The target is an archaeal TATA-box-binding protein.

Target sequence: MRKGGIKIKKDATVTVQNIVASINLGGRVQLEETARSLPRSMYEPEQFPGLIHRMLDPKTVILIFTSGKLVCTGAKTEKDVFRSVNNLHSTLEEKNLMIYD

Starting antibody Fv, with heavy (HC) and light (LC) chains each numbered sequentially: VH: QVQLQHSGGGLEQPGGSLRISCAASGFTIRSYIMSWVRQAPGKGLQWVSTIYTIVGVTHYADSVRGRFTVSRDTSKNMVYLQMNSLRVEDTALYYCVKALVAPDFWGQGTLVTVSS VL: DIQMTQSPATLSVSPGETVTLSCRASQSVDNDLAWYRHKAGQAPMILVSGASSRESGAPARFSGSGYGTEFTLTITSLQSEDFAVYYCLQDYHFPPTFGQGTKVEVK

The predicted pose of the binder on its target:
Amino acid sequence: MRKGGIKIKKDATVTVQNIVASINLGGRVQLEETARSLPRSMYEPEQFPGLIHRMLDPKTVILIFTSGKLVCTGAKTEKDVFRSVNNLHSTLEEKNLMIYD
Amino acid sequence: QVQLQHSGGGLEQPGGSLRISCAASGFTIRSYIMSWVRQAPGKGLQWVSTIYTIVGVTHYADSVRGRFTVSRDTSKNMVYLQMNSLRVEDTALYYCVKALVAPDFWGQGTLVTVSS
Amino acid sequence: DIQMTQSPATLSVSPGETVTLSCRASQSVDNDLAWYRHKAGQAPMILVSGASSRESGAPARFSGSGYGTEFTLTITSLQSEDFAVYYCLQDYHFPPTFGQGTKVEVK
Repeated sequence: MRKGGIKIKKDATVTVQNIVASINLGGRVQLEETARSLPRSMYEPEQFPGLIHRMLDPKTVILIFTSGKLVCTGAKTEKDVFRSVNNLHSTLEEKNLMIYD
Repeated sequence: QVQLQHSGGGLEQPGGSLRISCAASGFTIRSYIMSWVRQAPGKGLQWVSTIYTIVGVTHYADSVRGRFTVSRDTSKNMVYLQMNSLRVEDTALYYCVKALVAPDFWGQGTLVTVSS
Repeated sequence: DIQMTQSPATLSVSPGETVTLSCRASQSVDNDLAWYRHKAGQAPMILVSGASSRESGAPARFSGSGYGTEFTLTITSLQSEDFAVYYCLQDYHFPPTFGQGTKVEVK
């Protein structure tokens, strides 16, 4: 099981509004193919080297890099970070978009 | 309390420029997707532009690409739309919109009128 | 671009009635469909996202359903604030596109 770091951003009042977490999937991701086959995905390497994916449930935004690094943002709980990452990883494997060496 | 406060609308002539602004409070724009959506008089809603604020990636409707620039200042919690080479068809009420996946909060809008 | 077609264009009804609004996509958008109520002089308000998930702050009388190309919004027991224009939105494929709207007006 892969685990990334979790960073919580807070304002002066203690309210958890958004969690930003970094996760490593342990394999590479075919970004162009992912952008063609995954909905709510944008890949414009001229602007940013990662693919931006919007997940409806949990409501999160996930940055996906060729290296297999993910940045998950928008979650309000750690549970939703793990749900988002697991759902994405399963989808990538289902569609044969992961590369394991 | 989430709020989106608009400023900078007004009247401009074709070929002119205008910058409209959106000040966010009650949330930090960095963690969200911010968009501009417009409504021309008597018409429906039309998506204009989006910025993925955490990384600065931008997208534009074909009708405005090359003329409009969306930007943000995360330290001020602000989103901007710079509108250049304005056309009469750009006349609309411009909404600033917060989204994580779907637009879930809309400002009251600012009117931009382009006429000779 | 995915075209979103709403029907009917206009609906004349009395308060307390139950109505169903339709939204049809020109190609599949799975469940990536949101509904908005837009009252004159006010900002649009999200009612439903993900085709069927009622949003926080949306009254319980609103329900959405559908998948693929066919979607509906049902409003039970219409209230005075429900006389407005309703829009559907897809953001499954770039660019995001709205339907042209359904106006719900008092009979």

All structures and binding outcomes described here come from computation, not from experiment.

## Variant 1

HC p.Gly26Leu and HC p.Ile33Phe both lie in CDR-H1, where Gly26 has no stable target contact and Ile33 rests against target Arg54. The pair comes out ahead of the starting design in the prediction and becomes the running best.

HC Leu26 stays clear of the target, while HC Phe33 reaches Met42, Ile52 and Val61 as well as Arg54. The ring plausibly fills a largely hydrophobic patch, although this variant cannot separate the two swaps.

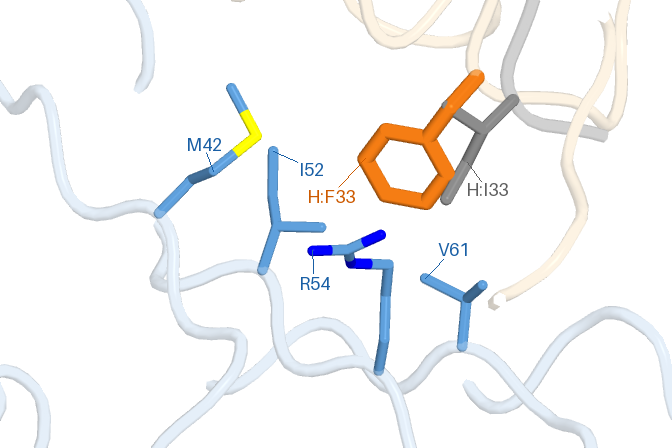
HC p.Ile33Phe with target Met42, Ile52, Arg54 and Val61; in close-ups the old side chain is gray, the new one orange and the target blue. Here and below, any dashes link polar atoms that lie close in one sampled model; the discussion ignores those that don't recur across predictions.

## Variant 2

HC p.Val55Ile enlarges a CDR-H2 side chain that touches target Phe48. The score is about level, and the running best stands. HC Ile55 adds contact with target Ile52, but HC Phe33 and HC Val57 lose target Met42, so gains and losses may cancel.

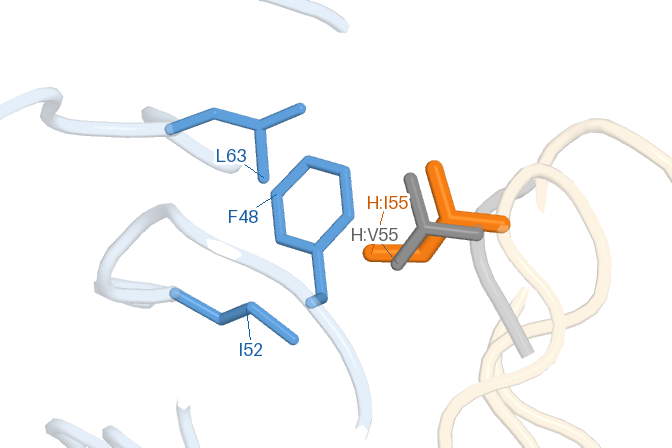
HC p.Val55Ile with target Phe48, Ile52 and Leu63.

## Variant 3

In CDR-H3, HC p.Val101Pro replaces a residue that contacts target Arg54, Met55, Leu56 and Lys59 and hydrogen-bonds to Arg54 through its backbone. The calculation disfavors the swap, which is dropped.

The hydrogen bond survives, but the Met55 contact goes, and HC Leu100 loses target Lys59. Proline's constrained backbone may seat the loop less well.

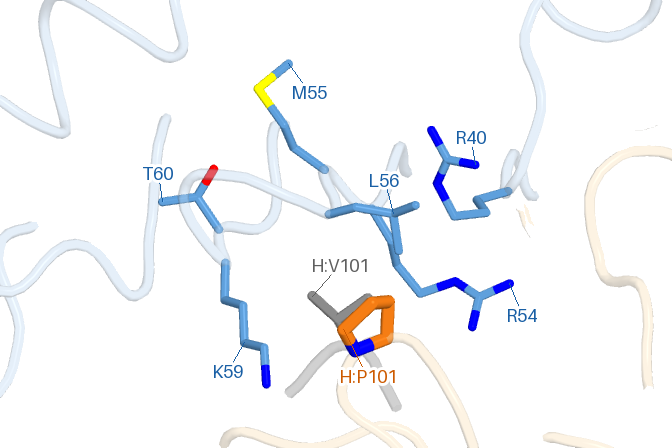
HC p.Val101Pro with target Arg40, Arg54, Met55, Leu56, Lys59 and Thr60.

## Variant 4

HC p.Phe33Pro is combined with HC p.Val57Ile in CDR-H2. Phe33 covers target Met42, Ile52, Arg54 and Val61, while Val57 touches Met42, Glu44, Gln47, Phe48 and Ile52. The variant is far inferior by the score and is discarded.

The model cannot place the antibody reliably, so no new contacts can be read. Loss of the ring, backbone strain from proline or crowding at HC 57 could each contribute.

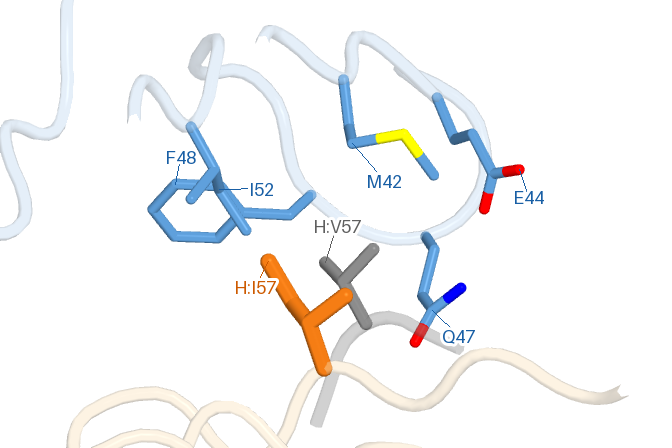
HC p.Val57Ile with target Met42, Glu44, Gln47, Phe48 and Ile52.

## Variant 5

HC p.Thr28Asn alters a CDR-H1 residue with no persistent target contact. Predicted affinity is essentially unchanged, and the swap is not kept. HC Asn28 also stays off the target, which fits the neutral result. A backbone hydrogen bond appears between LC Tyr92 and target Arg40, without evident benefit.

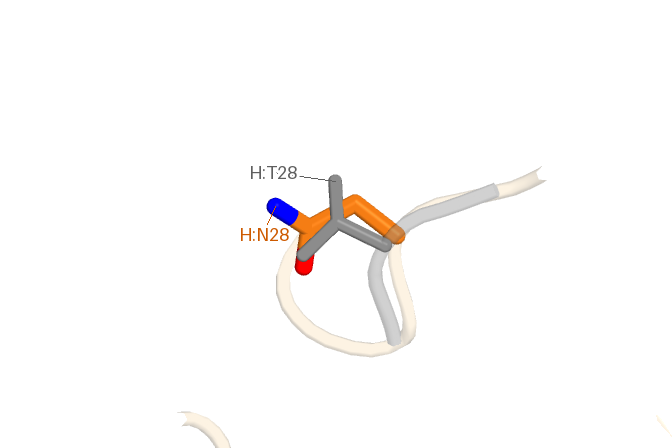
HC p.Thr28Asn, with no target residue near enough to be drawn.

## Variant 6

HC p.Tyr52Gly and LC p.Tyr92Ser remove two aromatic side chains. The first, in CDR-H2, lies against target Ile52 and Val61, and the second, in CDR-L3, against target Pro39. Together they are predicted to destabilize the complex severely, and neither is retained.

HC Gly52 makes no lasting contact, and HC Phe33 loses target Ile52. LC Ser92 no longer packs against Pro39 but forms a backbone hydrogen bond with target Arg40. A gap over the hydrophobic strand residues is a likely cost, though either swap may share the blame.

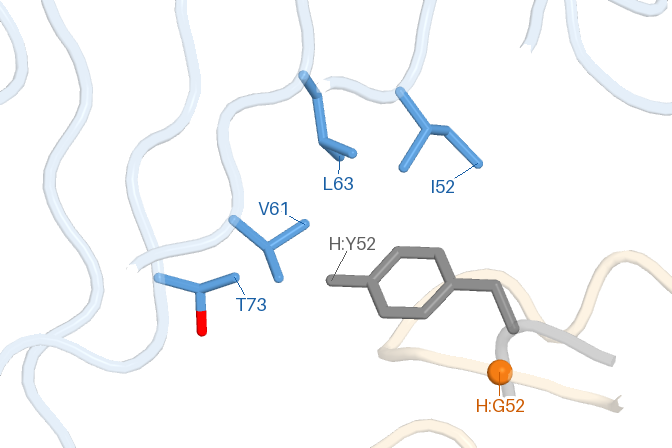
HC p.Tyr52Gly with target Ile52, Val61, Leu63 and Thr73.

## Variant 7

LC p.Phe94Arg puts a positive charge in CDR-L3, at a position with no consistent target contact in the running best. The calculation has no clear preference, so Phe94 stays. LC Arg94 forms a salt bridge with target Glu44, but the cost of stripping water from both charges may offset their attraction.

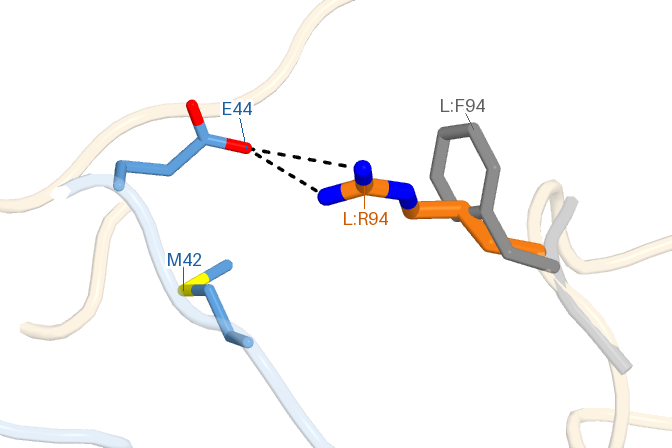
LC p.Phe94Arg with target Met42 and Glu44.

## Variant 8

HC p.Tyr52Gln and HC p.His59Ser both alter CDR-H2. Tyr52 contacts target Ile52 and Val61, while His59 packs against target Met42 and Glu44 and hydrogen-bonds to the latter. This variant falls far behind in the prediction and is set aside.

HC Gln52 keeps only Ile52, and HC Ser59 merely grazes Met42, with no bond to Glu44. The smaller polar side chains probably leave this surface poorly covered, but their separate costs are unknown.

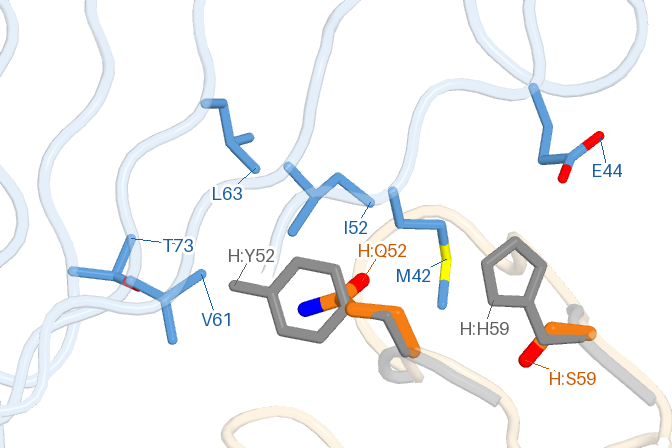
HC p.Tyr52Gln and HC p.His59Ser with target Met42, Glu44, Ile52, Val61, Leu63 and Thr73.

## Variant 9

HC p.Phe33Ile restores the starting residue in place of the ring that spans target Met42, Ile52, Arg54 and Val61, while leaving HC Leu26 in place. The reversal is expected to reduce affinity, so Phe33 remains.

HC Ile33 touches only Arg54. HC Tyr52 also loses target Val61, and HC Val57 loses target Met42 and Glu44. This isolates Phe33 as a contributor to the gain in variant 1, probably through its own packing and by helping CDR-H2 settle against the target.

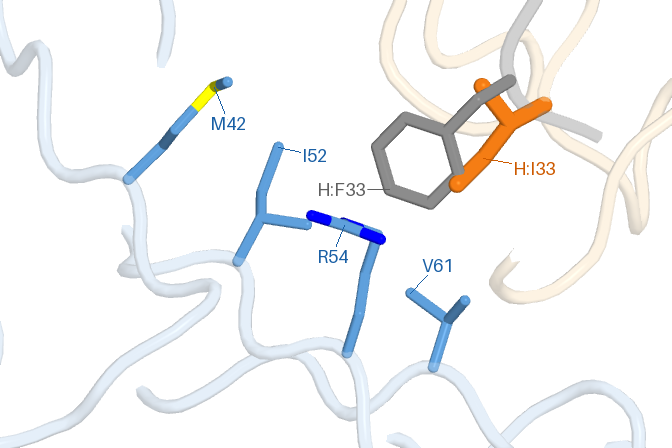
HC p.Phe33Ile with target Met42, Ile52, Arg54 and Val61.

## Variant 10

HC p.Leu100Tyr changes a CDR-H3 residue that packs against target Lys59 and Val61, and LC p.Tyr92Met replaces the ring on target Pro39. The combination is inferior by the score and is not carried forward.

HC Tyr100 hydrogen-bonds to the backbone of target Lys59 and Gly74 but gives up Val61, while LC Met92 still touches Pro39. The new bonds may not repay the lost hydrophobic contact, although the LC swap could also be responsible.

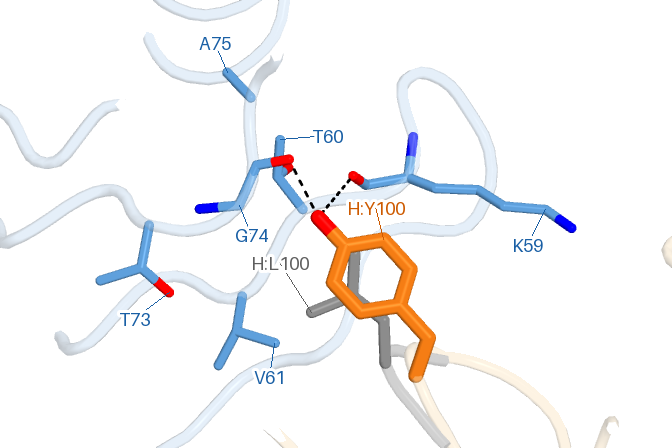
HC p.Leu100Tyr with target Lys59, Thr60, Val61, Thr73, Gly74 and Ala75.

## Variant 11

HC p.Phe33Ile returns, now with HC p.Tyr52Trp. Both outgoing rings contact target Ile52 and Val61, and Phe33 also reaches Met42 and Arg54. The calculation strongly disfavors the pair, leaving the running best intact.

No dependable binding arrangement emerges. Since HC Ile33 alone costs less in variant 9, the bulky tryptophan probably adds a penalty, at least in this combination.

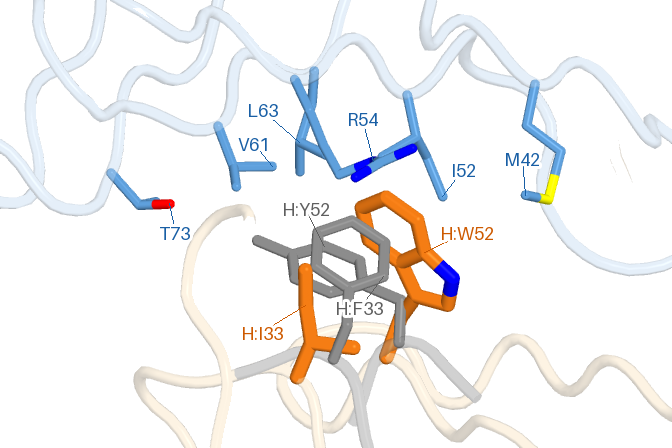
HC p.Tyr52Trp and HC p.Phe33Ile with target Met42, Ile52, Arg54, Val61, Leu63 and Thr73.

## Variant 12

HC p.Leu100Asp introduces an acid where leucine lies against target Lys59 and Val61. It comes out behind in the prediction, and leucine is kept.

HC Asp100 only brushes those residues and forms no salt bridge with Lys59. The site appears to prefer nonpolar packing against the valine and the lysine's carbon chain over a short, charged group.

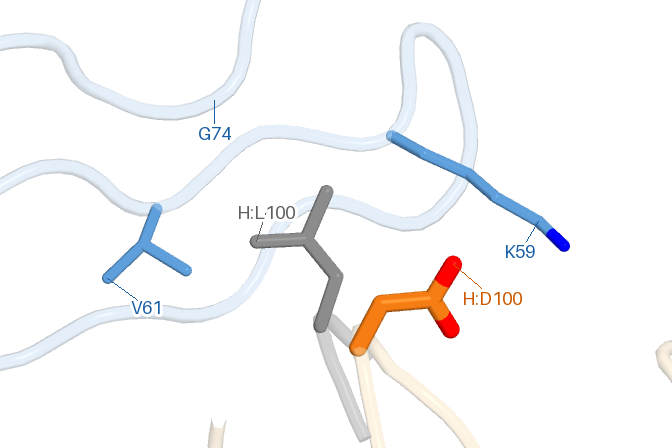
HC p.Leu100Asp with target Lys59, Val61 and Gly74.

## Variant 13

HC p.Val101Tyr is paired with LC p.Asp91Trp in CDR-L3. Val101 contacts target Arg54, Met55, Leu56 and Lys59, and Asp91 forms a salt bridge with Arg54. The swaps are predicted to stabilize the complex, and both enter the running best.

LC Trp91 packs against Arg54 and hydrogen-bonds to it through the backbone. HC Tyr101 keeps its own backbone bond to Arg54, but packs only against Leu56 and Lys59. Nearby, LC His93 gains target Pro39 and LC Tyr92 bonds to the Arg40 backbone, while HC Phe33 loses target Val61 and HC His59 loses Met42. An indole against arginine could make a cation–π interaction that compensates for the salt bridge, but neither swap is tested alone.

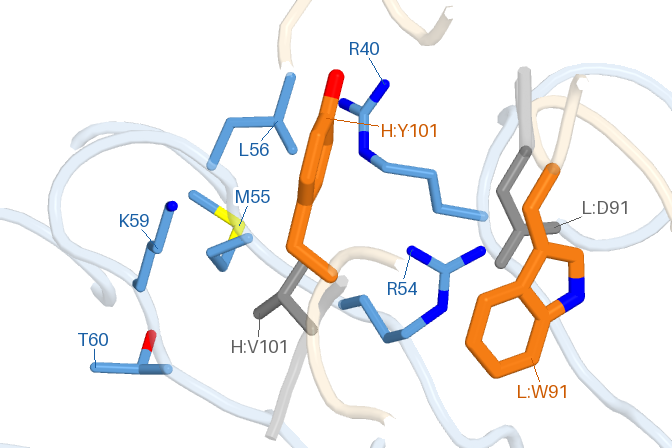
HC p.Val101Tyr and LC p.Asp91Trp with target Arg40, Arg54, Met55, Leu56, Lys59 and Thr60.

## Variant 14

HC p.Tyr52His accompanies HC p.Tyr101Phe. In the running best, Tyr52 contacts target Ile52 and Val61 and hydrogen-bonds to Thr73, while Tyr101 lies against target Leu56 and Lys59. The pair is expected to reduce affinity sharply and is rejected.

HC Phe101 preserves the tyrosine's contacts, whereas HC His52 loses both Val61 and the Thr73 bond. This points to the shorter ring at HC 52 as the likelier cause, without isolating it.

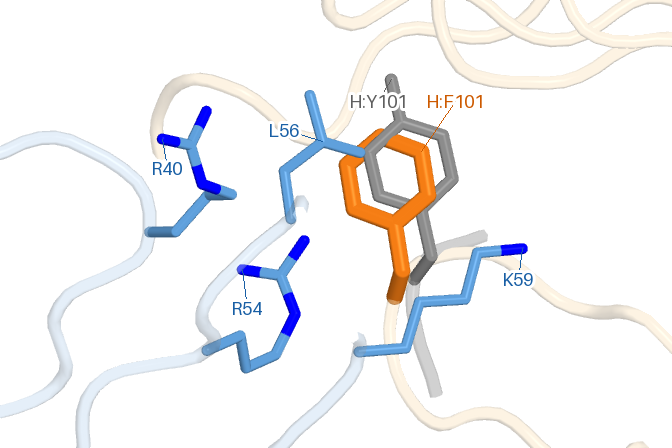
HC p.Tyr101Phe with target Arg40, Arg54, Leu56 and Lys59.

## Variant 15

HC p.Tyr101Thr shrinks the residue that touches target Leu56 and Lys59 and bonds to Arg54 through its backbone. The swap is favored by the calculation and joins the running best.

HC Thr101 keeps the backbone bond and the Lys59 contact, and trades Leu56 for packing against Arg54. HC Phe33 regains target Val61, and HC His59 regains Met42. A compact side chain may fit better alongside LC Trp91, letting the other loops reseat.

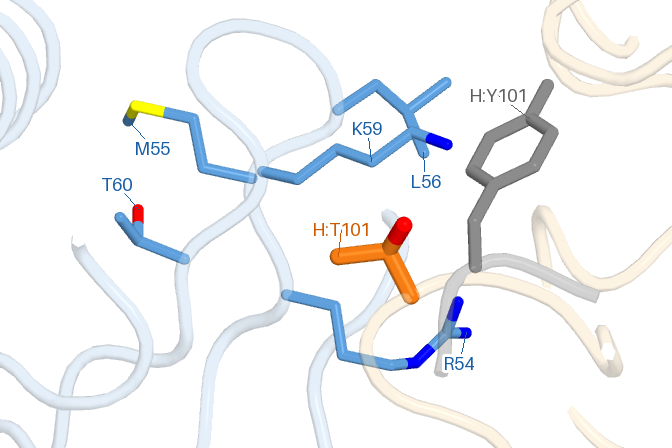
HC p.Tyr101Thr with target Arg54, Met55, Leu56, Lys59 and Thr60.

## What the predictions favor

The best design overall is variant 15, which carries HC p.Gly26Leu, HC p.Ile33Phe, HC p.Val101Thr and LC p.Asp91Trp. It is far superior to the starting design by the score, and its interface is modelled with confidence.

Final sequence: VH: QVQLQHSGGGLEQPGGSLRISCAASLFTIRSYFMSWVRQAPGKGLQWVSTIYTIVGVTHYADSVRGRFTVSRDTSKNMVYLQMNSLRVEDTALYYCVKALTAPDFWGQGTLVTVSS VL: DIQMTQSPATLSVSPGETVTLSCRASQSVDNDLAWYRHKAGQAPMILVSGASSRESGAPARFSGSGYGTEFTLTITSLQSEDFAVYYCLQWYHFPPTFGQGTKVEVK

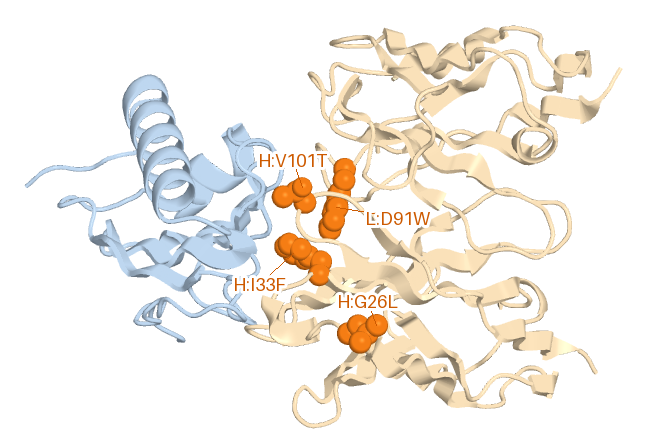
The final complex, with the target pale blue, the binder pale orange and side chains that differ from the start as orange spheres.

The predictions favor close hydrophobic coverage of the target strands around Ile52 and Val61. Phenylalanine at HC 33 and leucine at HC 100 are each supported by a single swap. Tyrosine at HC 52 adds a hydrogen bond to target Thr73, and every variant replacing it falls far behind, though always with a second swap.

Around target Arg54, the favored combination is tryptophan at LC 91 and a compact threonine at HC 101, each offering packing and a backbone hydrogen bond. HC Val57 and HC His59 cover the target loop around Met42 and Glu44. LC Asp32 and LC Glu55 form salt bridges with target Arg40 and Lys59, but their value is untested.

The calculations argue against losing the rings at HC 33 and HC 52, an aspartate at HC 100 or a proline at HC 101. Extra bulk at HC 55, an arginine at LC 94 and an asparagine at HC 28 bring no clear predicted gain.